The target is a head-tail connector protein from Hymenobacter. Its binding site combines an N-terminal loop with neighbouring helices, and the binder is a nanobody (VHH).

Target sequence: MPLPITLADAKAQCRIPDRDTAEDALLQSYLVVAGAVFEKLSKRSFDATGDEALTAGELAIAGQWLLLMVAHLYDTRQPVITDVRAVSVEVPKTLDFLMDLIRVPSL

Starting nanobody: EVQLVESGGGLVQAGGSLRLSCVASGISLAFKPLAWYRQPPGNERDWVATIRFLSTEYADSVKGRFTVSRDNAKNTLYLQMNSLEPEDTATYYCWDEYNKIWGQGTLVTVSS

Numbering runs sequentially along each chain and follows no antibody scheme. At the start, the binder's CDR1 meets target P4, T6, A56, L59 and A60. CDR2 reaches from target P4 and D9 across to L67, and CDR3 lies against target P2, L3, P4 and F46.

Nothing here is measured in the lab: the structures are predicted, and each effect is judged from the computed interface.

## Design 1: F53M

The binder bearing F53M in CDR2 is predicted to engage the target much less tightly than the starting design does. The original ring rests against target P4, I5, A60, G63 and L67, and with methionine no reliable complex emerges. A flexible chain probably fills this nonpolar patch less well than a flat ring. The start remains the current lead.

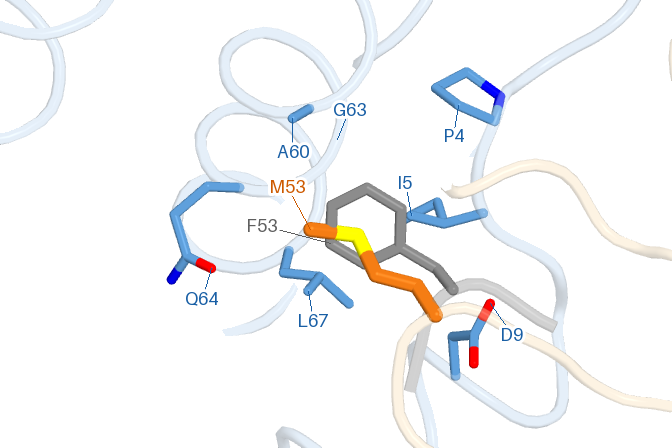
F53M, with the old side chain gray, the new one orange, and target residues including I5, A60 and L67 blue. Dashes in these pictures mark polar contacts in a single prediction; the description keeps to bonds found in a majority of the models.

## Design 2: K32L, R52G, E57D

With K32L in CDR1 and R52G and E57D in CDR2, predicted binding comes out stronger than for the current lead. Binder L32 only grazes target L59, G52 gives up arginine's packing on target T6, A8 and D9, and D57 sits near the like-charged target D18.

Although some other packing is lost, binder L54 gains target Q13, and binder S55 gains target A8 and a backbone hydrogen bond to D9. Removing arginine may let CDR2 settle closer, but no substitution is isolated. All three carry forward.

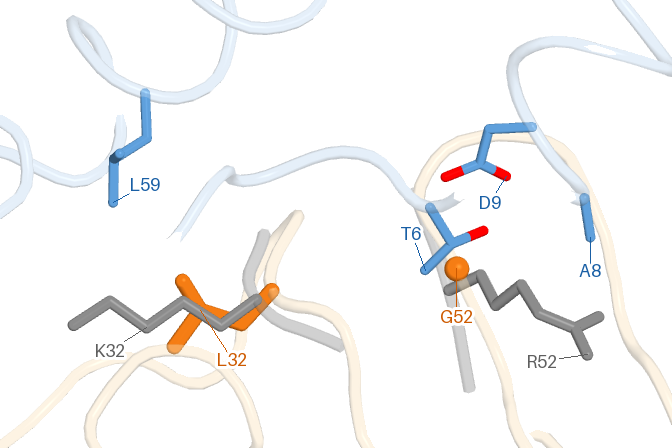
R52G and K32L beside target T6, A8, D9 and L59.

## Design 3: G52S

Following G52S, modelled binding is essentially unaltered. The serine touches target T6 and hydrogen-bonds to D9, while binder S55 loses its bond to the D9 backbone. Gain and loss plausibly cancel, and glycine stays.

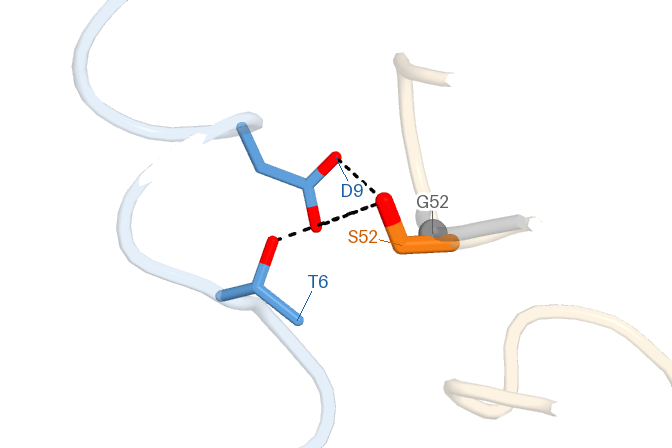
G52S beside target T6 and D9.

## Design 4: L54I

The binder bearing L54I in CDR2 is predicted to engage the target much more tightly than the current lead does. Both isomers touch target D9, A12, Q13 and L67 and bond to D9 through their backbone. The added packing of binder S55 on D9 hardly explains so large a gain, though isoleucine's branch near the backbone may steady the loop. I54 carries forward.

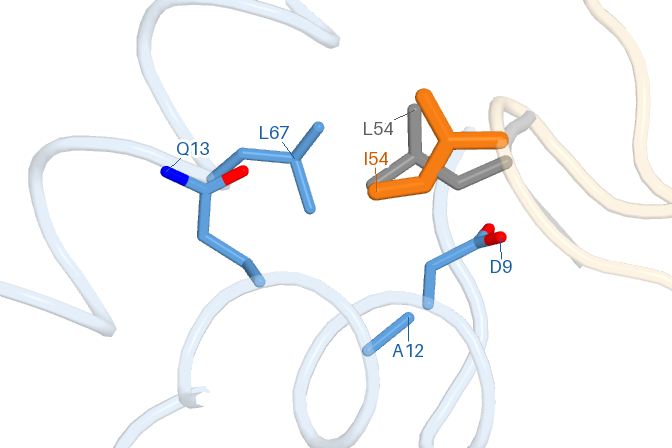
L54I among target D9, A12, Q13 and L67.

## Design 5: P33D

With P33D in CDR1, computed binding comes out far weaker than for the current lead. The binder's proline lies against target P4, whereas the aspartate variant cannot be placed with confidence. Losing a rigid, nonpolar ring is a likely cause, and P33 stays.

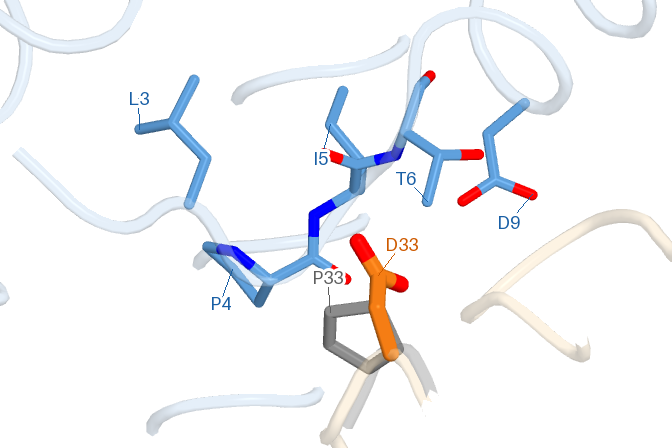
P33D laid onto the earlier design's pose, near target P4, T6 and D9.

## Design 6: F31I, P33G, F53L

Following F31I, P33G and F53L, predicted binding is sharply reduced. In the current lead, these positions cover target A60, P4 and the patch from I5 to L67, respectively. The variant has no dependable pose, perhaps because all three side chains shrink and glycine loosens CDR1. None is kept.

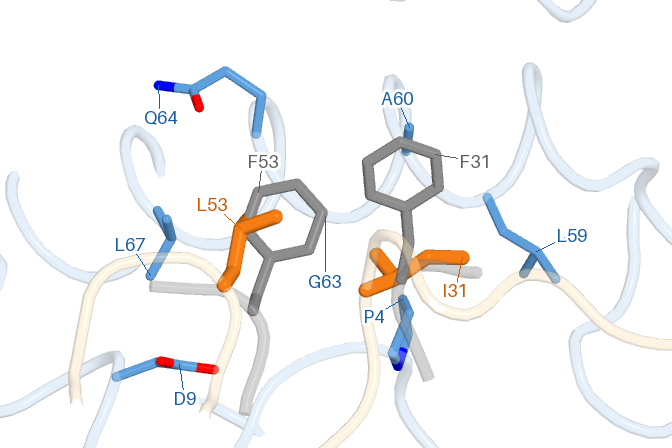
F53L and F31I near target P4, L59, A60 and L67.

## Design 7: F53W, I54V, S55N

The binder bearing F53W, I54V and S55N is expected to hold the target far less tightly than the current lead does. Each original residue bonds to target D9 through its backbone, and the variant finds no convincing placement. Resizing adjacent side chains may push this CDR2 stretch out of register, though their separate effects are unknown.

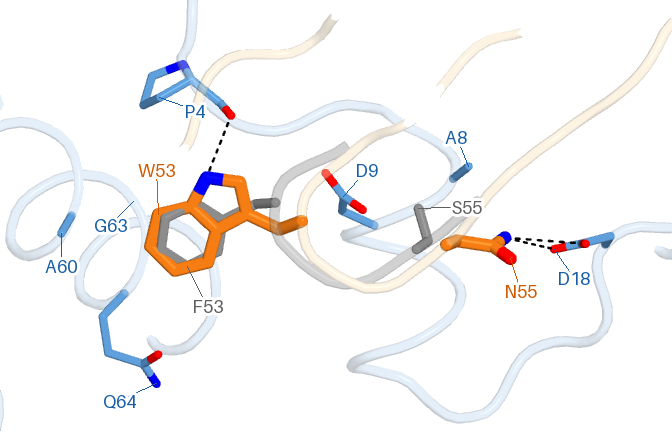
F53W and S55N near target A8, D9, A60 and Q64.

## Design 8: F31I, F53Q, Y98F

With F31I, F53Q and Y98F, modelled binding comes out weaker than for the current lead. Binder I31 still touches target A60. Binder Q53 gains a hydrogen bond to the target P4 backbone but leaves A60, G63, Q64 and L67. In CDR3, F98 keeps tyrosine's packing but lacks the hydroxyl to bond with the target F46 backbone. Either loss could contribute.

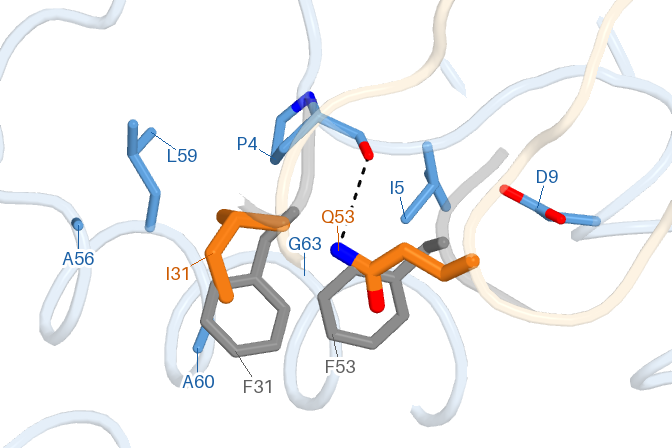
F53Q and F31I near target P4, I5, A60 and G63.

## Design 9: L32K, S55T

Following L32K and S55T, predicted binding is enhanced. The restored lysine lies against target L59, presumably through its long aliphatic stem. Binder T55 still touches target A8 and hydrogen-bonds to D9, although it lacks serine's packing on D9 and bond to that residue's backbone.

Binder F31 gains target A56 and L59, and binder P33 regains target T6, while binder I54 leaves target A12 and Q13. Better seating of CDR1 may explain the gain, but neither substitution can be credited alone. Both carry forward.

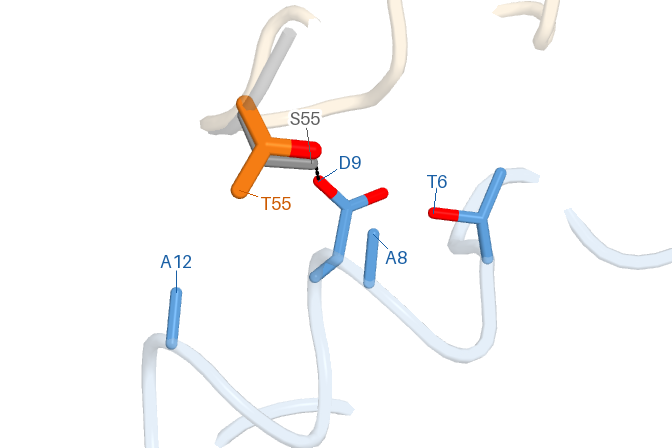
S55T beside target T6, A8, D9 and A12.

## Design 10: P33L

The binder bearing P33L is predicted to engage the target much less tightly than the current lead does. Leucine keeps target T6 but loses P4. Binder Y98 also leaves P4, binder F31 leaves target L59, and a salt bridge from framework D60 to target R19 disappears. Such scattered losses suggest that proline helps position the whole binder.

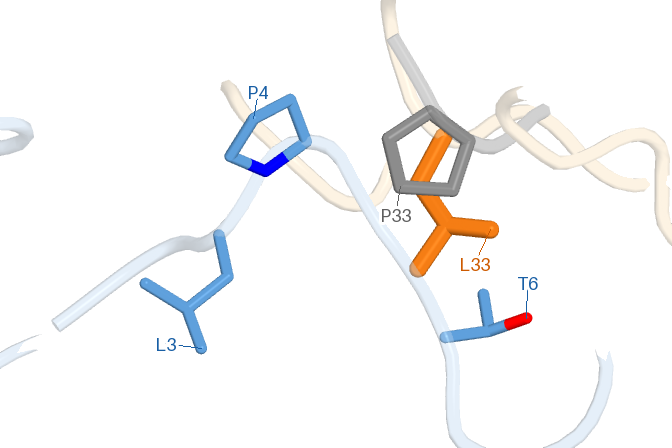
P33L beside target L3, P4 and T6.

## Design 11: S28A, G52F, Y98F

With S28A, G52F and Y98F, computed binding comes out far weaker than for the current lead. Beforehand, S28 in CDR1 only brushes target A56, binder G52 skims target T6 and D9, and binder Y98 bonds to target F46. The variant gives no trustworthy pose, so crowding by F52 and loss of the tyrosine hydroxyl are only candidate causes.

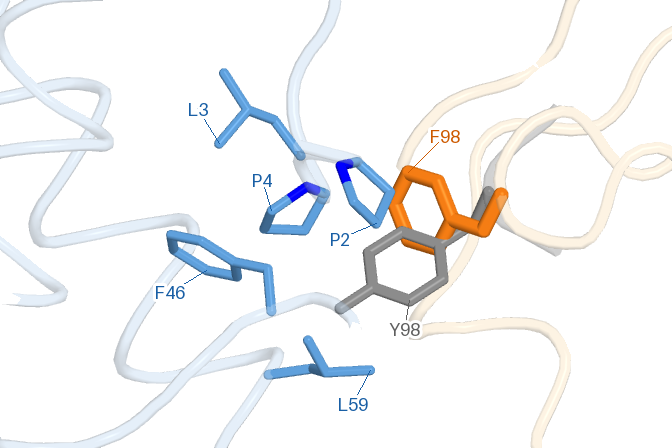
Y98F laid onto the earlier design's pose, near target P2, P4, F46 and L59.

## Design 12: Y98H

Following Y98H in CDR3, predicted binding is reduced. Histidine hydrogen-bonds to the backbones of target P2 and F46 and still touches P2, but loses packing on L3, P4, F46 and L59. The added polar contact apparently cannot replace the larger ring's coverage.

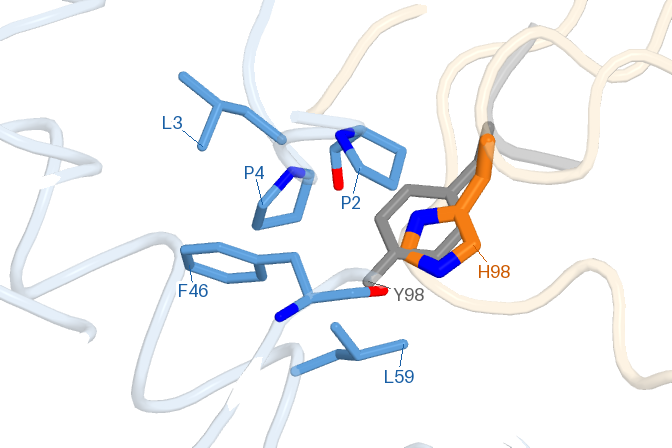
Y98H among target P2, L3, P4, F46 and L59.

## Design 13: F31M

The binder bearing F31M in CDR1 is expected to engage the target about as tightly as the current lead does. Methionine covers target A56, L59 and A60 just as phenylalanine does, suggesting that nonpolar bulk matters more here than aromaticity. F31 stays.

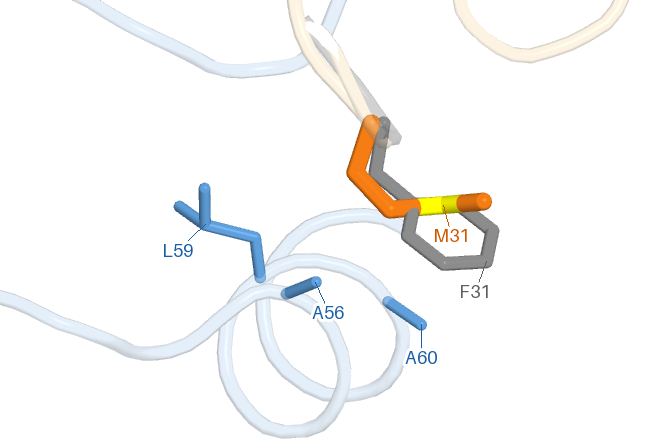
F31M against target A56, L59 and A60.

## Design 14: F31Y, G52R, T55S

With F31Y, G52R and T55S, modelled binding comes out much weaker than for the current lead. Binder R52 again lies on target T6, A8 and D9, and binder F53 returns to target P4. However, binder Y31 loses target L59, binder S55 loses target A8, and the salt bridge to target R19 breaks. Arginine may push CDR2 back toward its starting arrangement, although its effect is not isolated.

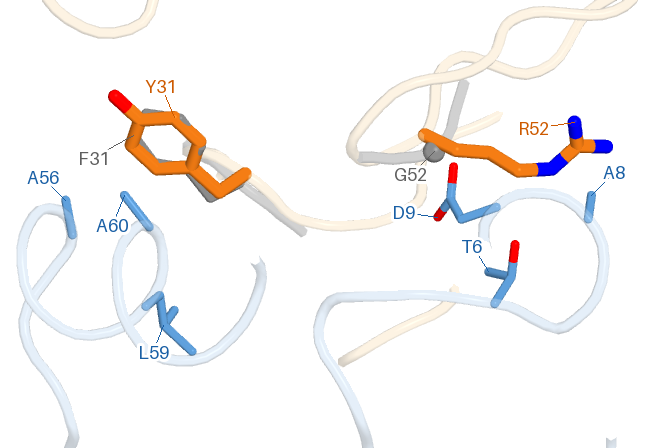
F31Y and G52R near target T6, D9, A56 and L59.

## Design 15: F53V

Following F53V, predicted binding is greatly reduced. Valine keeps target I5 and the backbone bond to D9, but appears too short to reach target A60, G63, Q64 and L67. A new salt bridge from framework K63 to target D18 does not make up the difference.

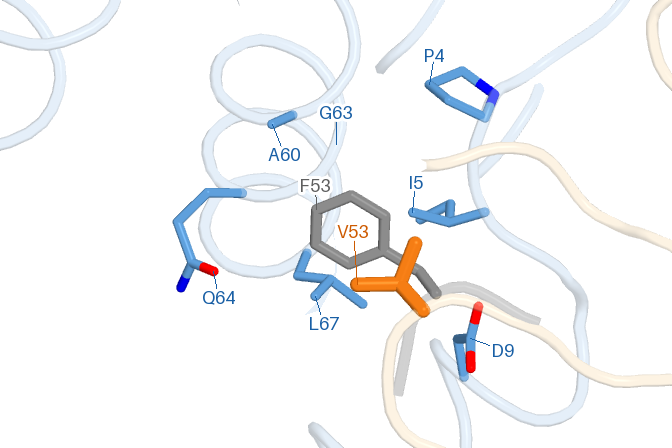
F53V near target I5, A60, G63, Q64 and L67.

## Design 16: I54E

The binder bearing I54E is predicted to engage the target less tightly than the current lead does. Its backbone still bonds to target D9, but packing on D9 and L67 is lost, as is the salt bridge to target R19. A carboxylate is probably ill suited to a spot between an acid and a leucine.

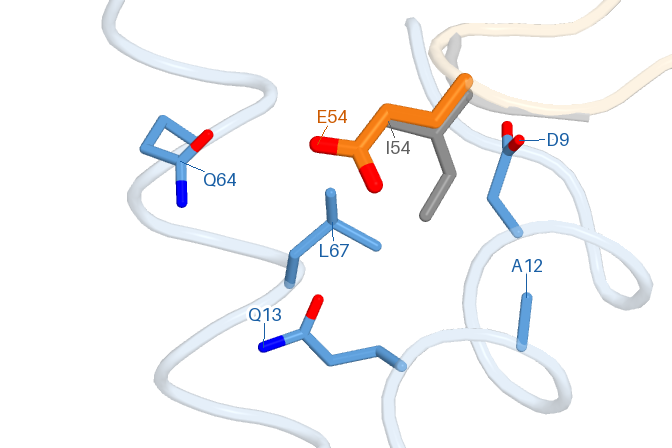
I54E near target D9, Q13 and L67.

## The final design

Design 9 is the best overall, with much stronger predicted binding than the start and a confidently modelled interface. It carries R52G, L54I, S55T and E57D, all in CDR2, with position 32 back at lysine.

Final nanobody: EVQLVESGGGLVQAGGSLRLSCVASGISLAFKPLAWYRQPPGNERDWVATIGFITTDYADSVKGRFTVSRDNAKNTLYLQMNSLEPEDTATYYCWDEYNKIWGQGTLVTVSS

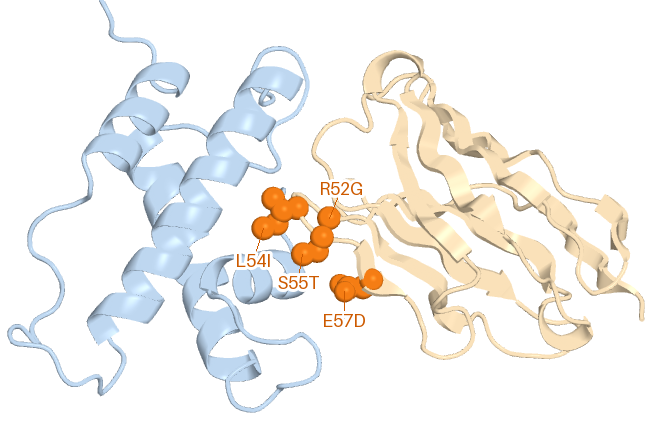
The final complex, with the target pale blue, the binder pale orange, and side chains that differ from the start as orange spheres.

## What the target wants

The predictions favor an interface carried by binder P33, F53 and Y98. P33 sits on target P4 and T6, and F53 spans the patch formed by target I5, A60, G63, Q64 and L67. Y98 covers the target's N-terminal loop while bonding to the F46 backbone. Every design that replaces any of these fares worse.

Around target D9, they favor backbone hydrogen bonds from binder positions 53 to 55, with glycine or serine at 52 and isoleucine at 54. Binder position 31 accepts phenylalanine or methionine, while K32 and T55 are supported only as a pair.

They disfavor acids at binder positions 33 and 54, smaller or more flexible side chains at 53, and probably bulk at 52. Trading nonpolar packing at 53 or 98 for a new hydrogen bond or salt bridge is also predicted to be a poor exchange.